Student: The target is a GGDEF domain-containing protein from Pseudoalteromonas.

Target sequence: MLIIDIDHFKSINDEFGHDVGDIILKLLANKYNDIFVDNAQFARLGGEEFGGYLPTSKMLQVSDFCQHLIDLAHSINVKNVRHLTVSIGVAKQTPNEPLDKVMKRAEQALYVAKQTGRDRFEIAPN

Starting binder: GKAEMQFLQDILHHRVANPRDYSDEIYPLYREAISLIDRLLAEGKESRIGVKALRFLKKLIEKQIAKYFAAKAAAAQ

None of these binders has been made or tested; all structures and binding effects are predictions.

Is V16→M + A53→H, in the binder's first and third helices, deleterious to binding?

Tutor: Yes, it is predicted to be strongly deleterious, so the starting binder remains our reference. M16 keeps valine's contacts with target Y53 and P55, adding L54 and a backbone hydrogen bond to N39. H53 meets target L99, D100 and M103, as alanine does. Binder Q9 loses its bond to the target's L99 backbone, so the larger side chains may be displacing the binder.

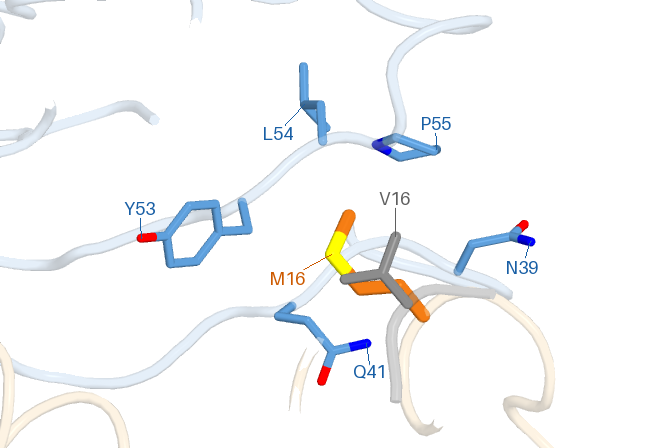
Binder V16→M beside target N39, Y53 and P55, with the old side chain gray, the new one orange and target residues blue. Here and below, any dashes link polar atoms that lie close in one sampled model; only those that persist from model to model count as bonds in the text.

Student: Predict the consequence of R48→F + K63→R for target engagement.

Tutor: Probably weaker engagement. In the third helix, F48 gives up arginine's salt bridge to target E107 and finds no lasting partner. R63 keeps lysine's hydrogen bond to the target's F42 backbone and adds one to N33. That makes position 48 the likelier cause, though this step doesn't separate them.

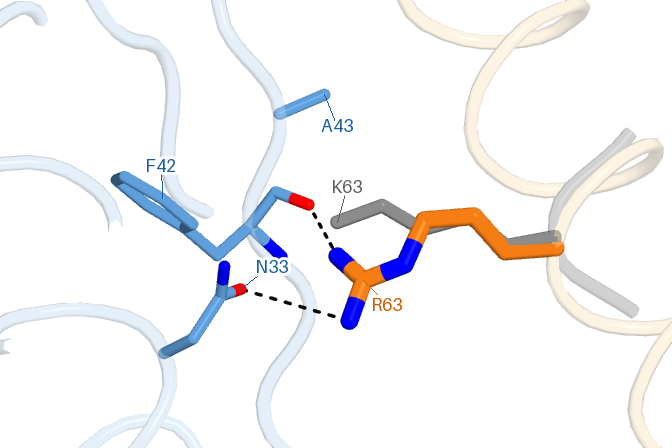
Binder K63→R near target N33, F42 and A43.

Student: If we swap in L12→M + K63→D, does the binder hold on any differently?

Tutor: Yes, it is expected to lose some hold. In the first helix, M12 rests against target Y53 and L99, like leucine. Aspartate at 63 is short and cannot donate lysine's hydrogen bond to the target's F42 backbone. Nearby, binder K59 loses its bond to the target's R44 backbone, and binder L60 loses touch with F42.

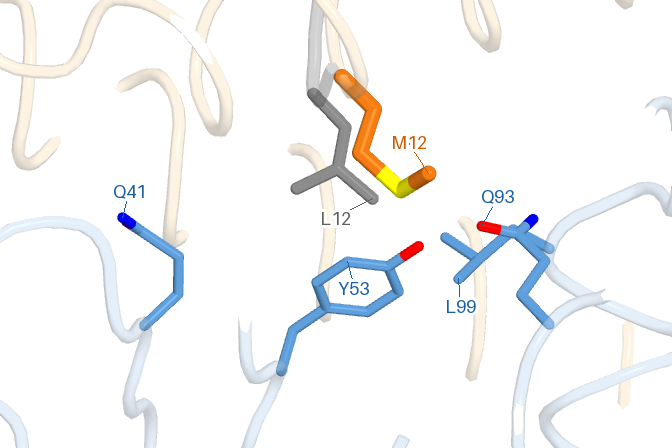
Binder L12→M near target Y53 and L99.

Student: Classify I49→T + F56→W + K63→R as affinity-enhancing, affinity-reducing or neutral.

Tutor: Affinity-enhancing in the predictions, and it becomes the reference. All three sit in the third helix. W56 covers much of phenylalanine's site, including target M1, A43, L45, G51, G52 and Y53, and adds hydrogen bonds to the A43 and G51 backbone. Tryptophan has a ring NH that phenylalanine lacks. T49 keeps isoleucine's contacts with target M103 and K104 while gaining a hydrogen bond to E107, and R63 preserves the F42 bond.

The credit can't be divided. Binder R48 loses its salt bridge here too, so that bridge appears dispensable.

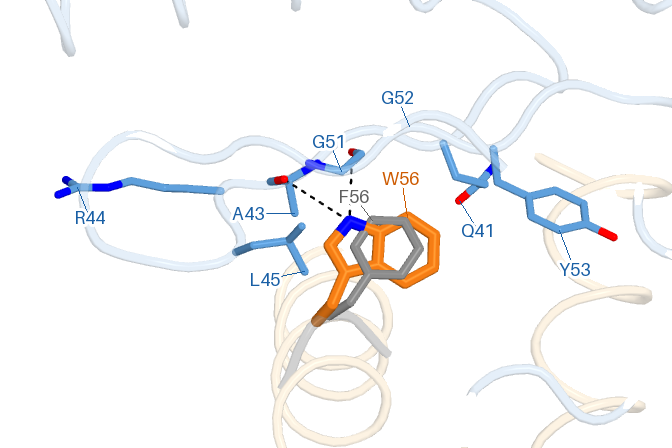
Binder F56→W among target A43, L45, G51, G52 and Y53.

Student: Does Q9→N + R15→M gain or lose affinity compared with the reference?

Tutor: It gains predicted affinity and is carried forward as the reference. In the first helix, the shorter N9 keeps the bond to the target's E97 backbone and trades contacts with P98 and L99 for a hydrogen bond to Q93. M15 makes a backbone hydrogen bond with target Q41, which arginine only grazes. Binder V16 now meets target N39, and binder W56 and L57 reach L99, suggesting that both helices settle more snugly.

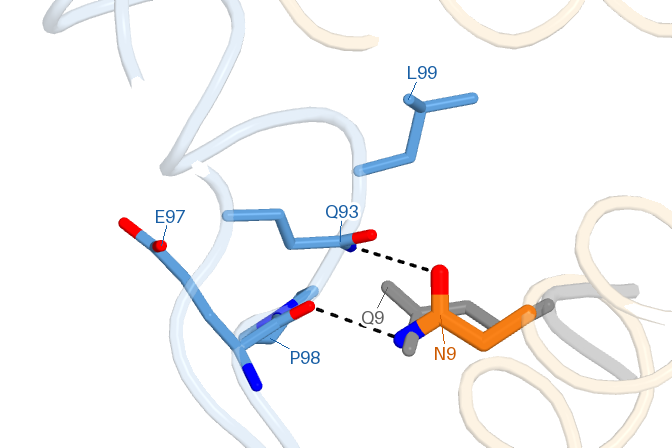
Binder Q9→N beside target Q93, E97, P98 and L99.

Student: Is M15→R + W56→F + R63→K deleterious to binding?

Tutor: Yes, heavily so in the model. These reversions leave target Q41 bonded to R15 and F42 bonded to K63. F56, however, loses tryptophan's hydrogen bonds to target A43 and G51 and its contact with L99. That points toward tryptophan mattering, without isolating it.

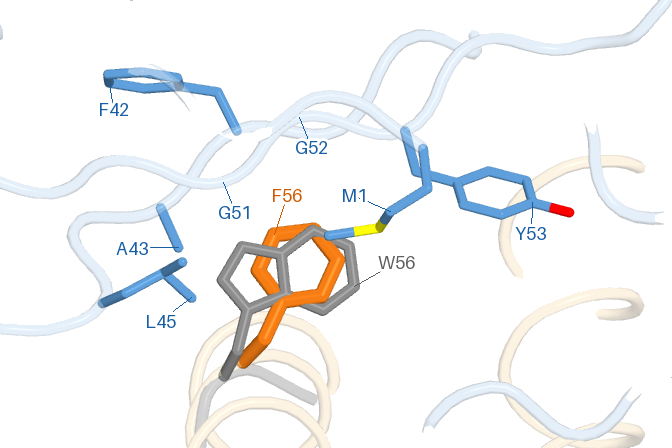
Binder W56→F among target M1, A43, L45, G51 and Y53.

Student: What should K59→F + L60→F do to engagement?

Tutor: Probably weaken it greatly. F59 still touches target A43 but cannot make lysine's hydrogen bond to the R44 backbone. F60 spreads from target Q41 onto F42 and A43, while binder W56 loses its A43 bond. Extra rings may crowd a strand whose backbone suits hydrogen-bond donors.

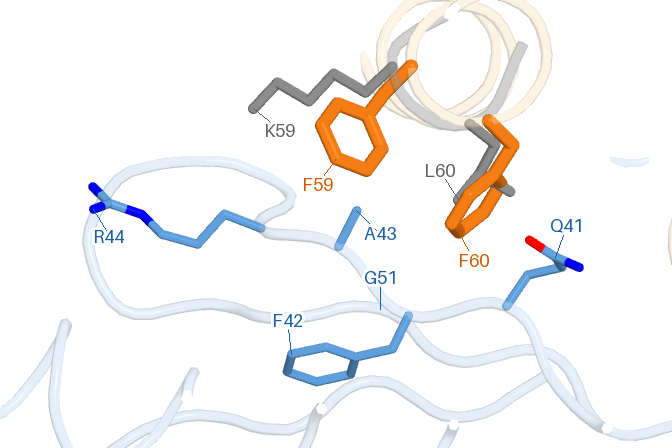
Binder K59→F + L60→F along target Q41, F42, A43 and R44.

Student: With L12→N + P19→A, does the binder hold on differently?

Tutor: Yes, its predicted hold is weaker. Polar N12 only brushes target Y53 and L99, which leucine covers. In the loop after the first helix, A19 keeps proline's contact with target N39 but not D38. Lost hydrophobic burial and a floppier loop could both contribute.

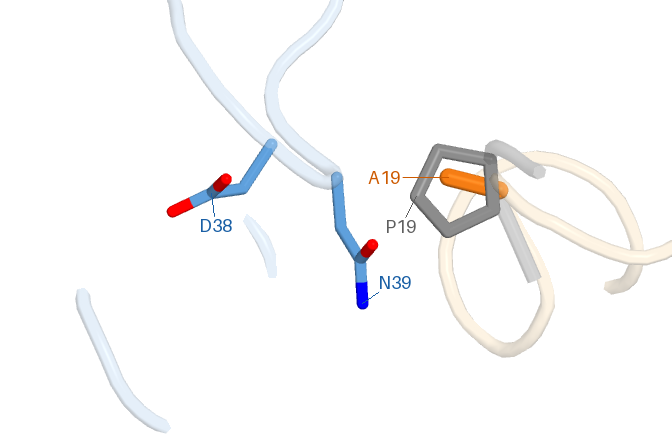
Binder P19→A beside target D38 and N39.

Student: How would you classify V16→L + K59→Y + R63→E?

Tutor: As affinity-reducing, by prediction. L16 keeps target Y53 and the backbone bond to N39, but shifts from P55 toward Q41. Y59 loses the bond to the target's R44 backbone, and E63 the bond to F42. Giving up both anchors along that strand plausibly explains the decline.

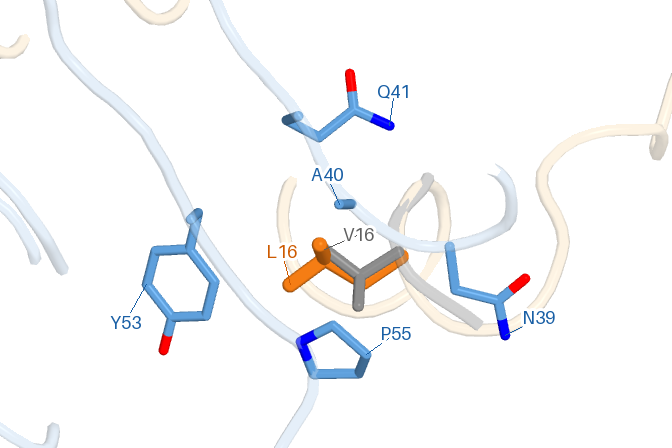
Binder V16→L near target N39, Q41, Y53 and P55.

Student: Explain whether M5→Q + W56→L + K59→D gains or loses affinity.

Tutor: It loses a great deal of computed affinity. Position 5, early in the first helix, merely skims the target either way. L56 reaches only target L45 and G51, leaving much of tryptophan's site uncovered and its hydrogen bonds unmade. D59 also drops the bond to target R44. Those third-helix losses look the likeliest cause.

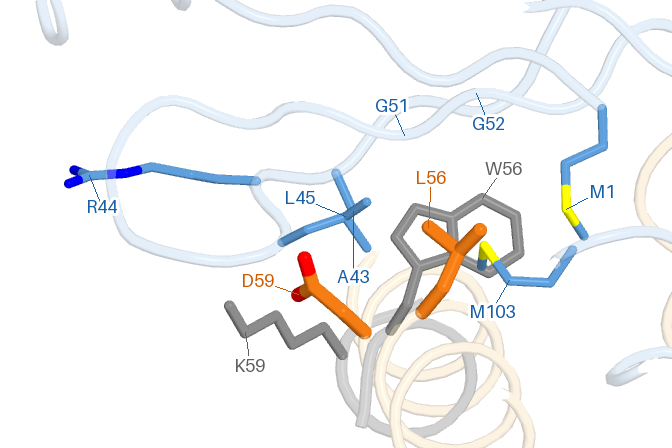
Binder W56→L + K59→D near target A43, R44, L45 and G51.

Student: Is Q6→R + I65→V deleterious?

Tutor: No, it is predicted to be about neutral, and the reference stays. Q6, in the first helix, only skims target N96, and R6 finds no stable partner. Neither residue at 65, in the third helix, engages the target, so little is at stake.

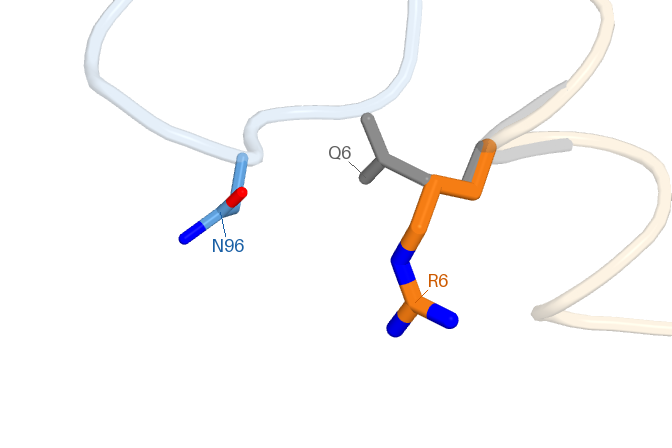
Binder Q6→R near target N96.

Student: Predict the effect of M15→D + K52→T + W56→V on engagement.

Tutor: Probably far weaker engagement. The binder can't be placed reliably, so the new contacts are unknown. In the reference, M15 bonds to target Q41, K52 in the third helix forms salt bridges with target E49 and E107, and W56 lies over the target's strands. Threonine lacks the charge and valine the broad ring, which may be why.

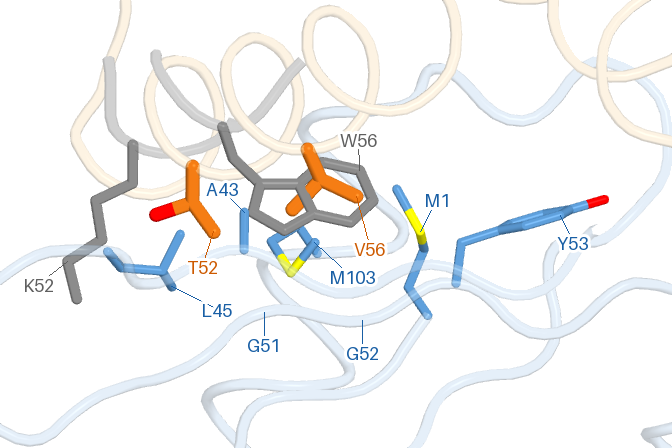
Binder K52→T + W56→V with target A43, L45, G51, Y53 and M103.

Student: If we try L57→Q + K59→S, does the hold change?

Tutor: Yes, it is expected to loosen. In the third helix, polar Q57 hardly reaches target L99, a natural partner for leucine. S59 scarcely meets target A43 and seems too short to reach the R44 backbone.

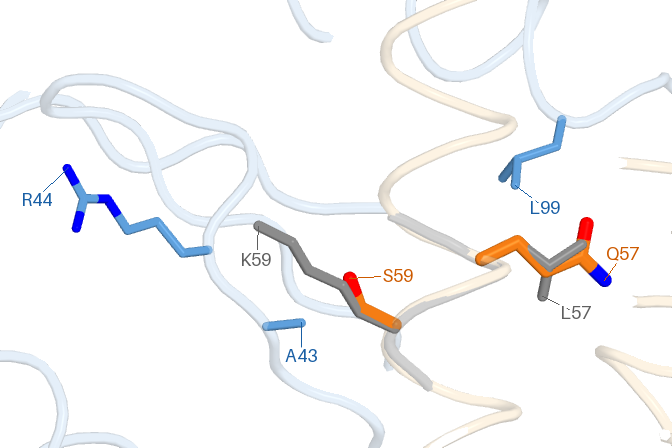
Binder L57→Q + K59→S near target A43, R44 and L99.

Student: Classify N9→M + L12→D + M15→H.

Tutor: Strongly affinity-reducing in the model, with no trustworthy bound arrangement to inspect. M9 lacks the amide that bonds to target Q93 and E97, and H15 replaces the residue bonded to Q41. D12 would put a charge against target Y53 and L99, probably at a cost, but the blame can't be assigned.

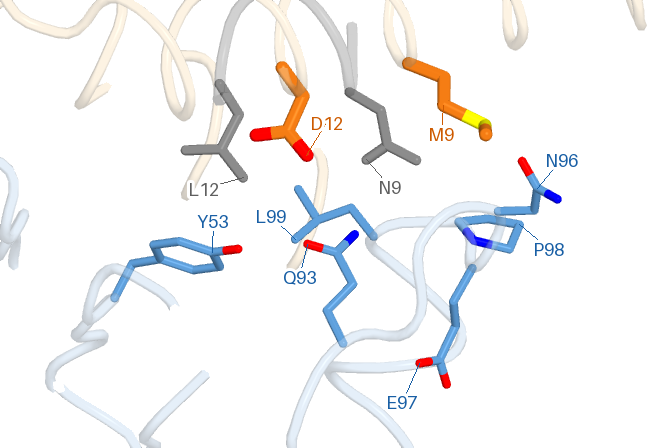
Binder N9→M + L12→D with target Y53, Q93, E97 and L99.

Student: Does G50→E + K52→Q gain or lose affinity?

Tutor: It loses predicted affinity by a wide margin. In the third helix, E50 sets a negative charge against target D100, where glycine makes only slight contact. Q52 hydrogen-bonds to target E49 and meets L45 and M103, but forfeits lysine's salt bridges to E49 and E107. Binder T49 also loses its E107 bond. Both mutations make the binder more negative beside acidic residues, which probably hurts.

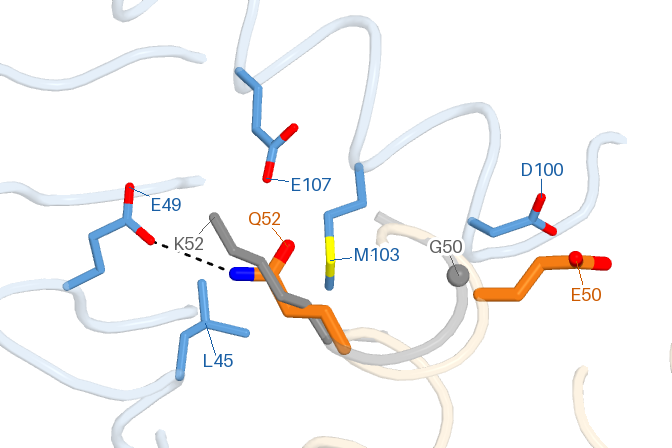
Binder G50→E + K52→Q near target E49, D100 and E107.

Student: Is L12→V + A17→F + L57→F deleterious to binding?

Tutor: Yes, the predicted harm is large. V12 keeps target L99 but loses Y53. F17, in the first helix, gains target P55 where alanine only grazes N39, and F57 meets L99 as leucine does. Binder V16, P19 and A53 all lose contacts, hinting that the new shapes shift the binder.

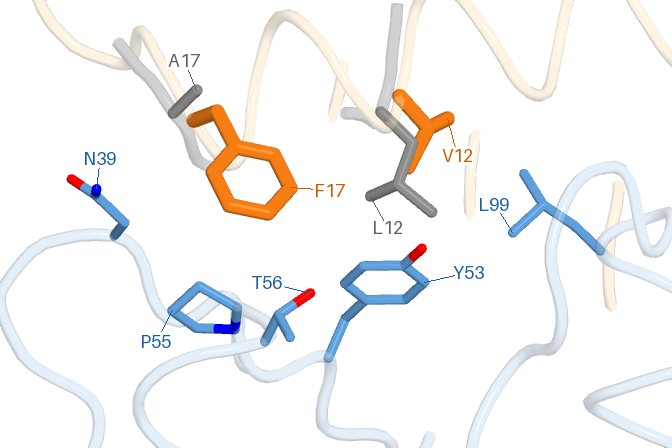
Binder L12→V + A17→F near target Y53, P55 and L99.

Student: What do you predict for Q6→H + L12→A + V16→P?

Tutor: Probably much weaker engagement. H6 gains contacts along target N96, E97 and P98, including a bond to the N96 backbone. But A12 and P16 largely withdraw from target Y53, and binder P19 leaves D38 and N39. Proline has no backbone NH and may distort the end of the helix.

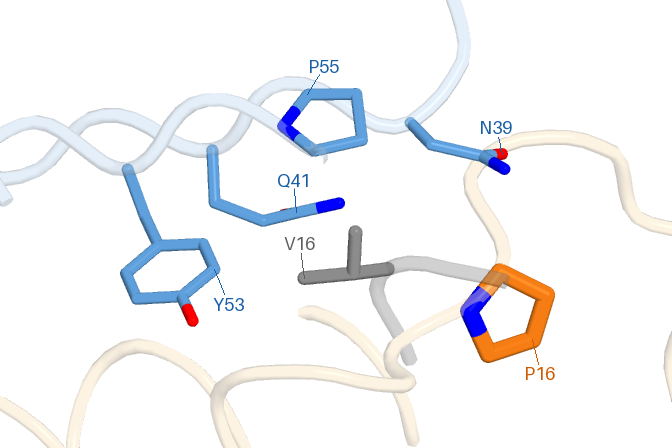
Binder V16→P near target N39, Q41, Y53 and P55.

Student: With Q6→R + N9→A + A53→G, does the binder hold on any differently?

Tutor: Not really; the predicted hold is about the same, so we keep the reference. A9 gives up the bonds to target Q93 and E97 and touches L99 instead. G53 retains only faint contact with target L99 and M103. This time R6 bonds to the target's N96 backbone and meets P98, and binder M5 forms a backbone bond with L99. These gains may offset the losses.

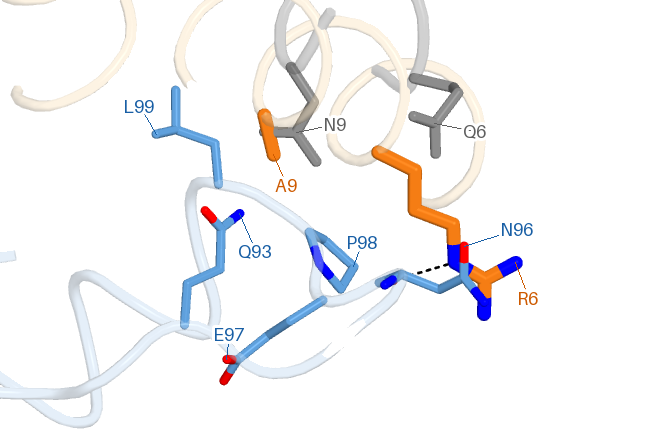
Binder Q6→R + N9→A beside target Q93, N96, E97, P98 and L99.

Student: Which design is best overall?

Tutor: The one from the fifth step, carrying Q9→N + R15→M + I49→T + F56→W + K63→R. It is predicted to bind far better than the start, with a confidently modelled interface.

Final binder: GKAEMQFLNDILHHMVANPRDYSDEIYPLYREAISLIDRLLAEGKESRTGVKALRWLKKLIERQIAKYFAAKAAAAQ

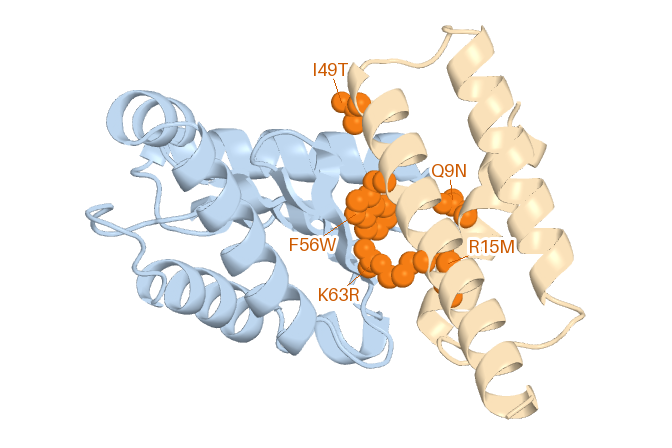
The final complex, with the target pale blue, the binder pale orange and side chains that differ from the start as orange spheres.

Student: What does this target want from a binder?

Tutor: Mutations always come in groups here, so single positions are inferences. The predictions favor tryptophan at binder position 56, covering target A43, L45, G51, G52 and Y53 while bonding to the backbone. They favor long, positive donors, K59 and R63, for the target's R44 and F42 backbone, and K52 with T49 for the acidic patch at target E49 and E107.

They also favor moderately sized hydrophobic residues on the binder: L12 against target Y53 and L99, V16 against Y53 and P55, and L57 against L99, supported by M15 and P19. Binder N9 suits target Q93 and E97 but seems replaceable, and positions 6 and 65 appear tolerant.

They disfavor smaller residues at 56, small or polar ones at 12, proline at 16, added rings at 53, 57, 59 or 60, and acidic residues at 50, 59 or 63.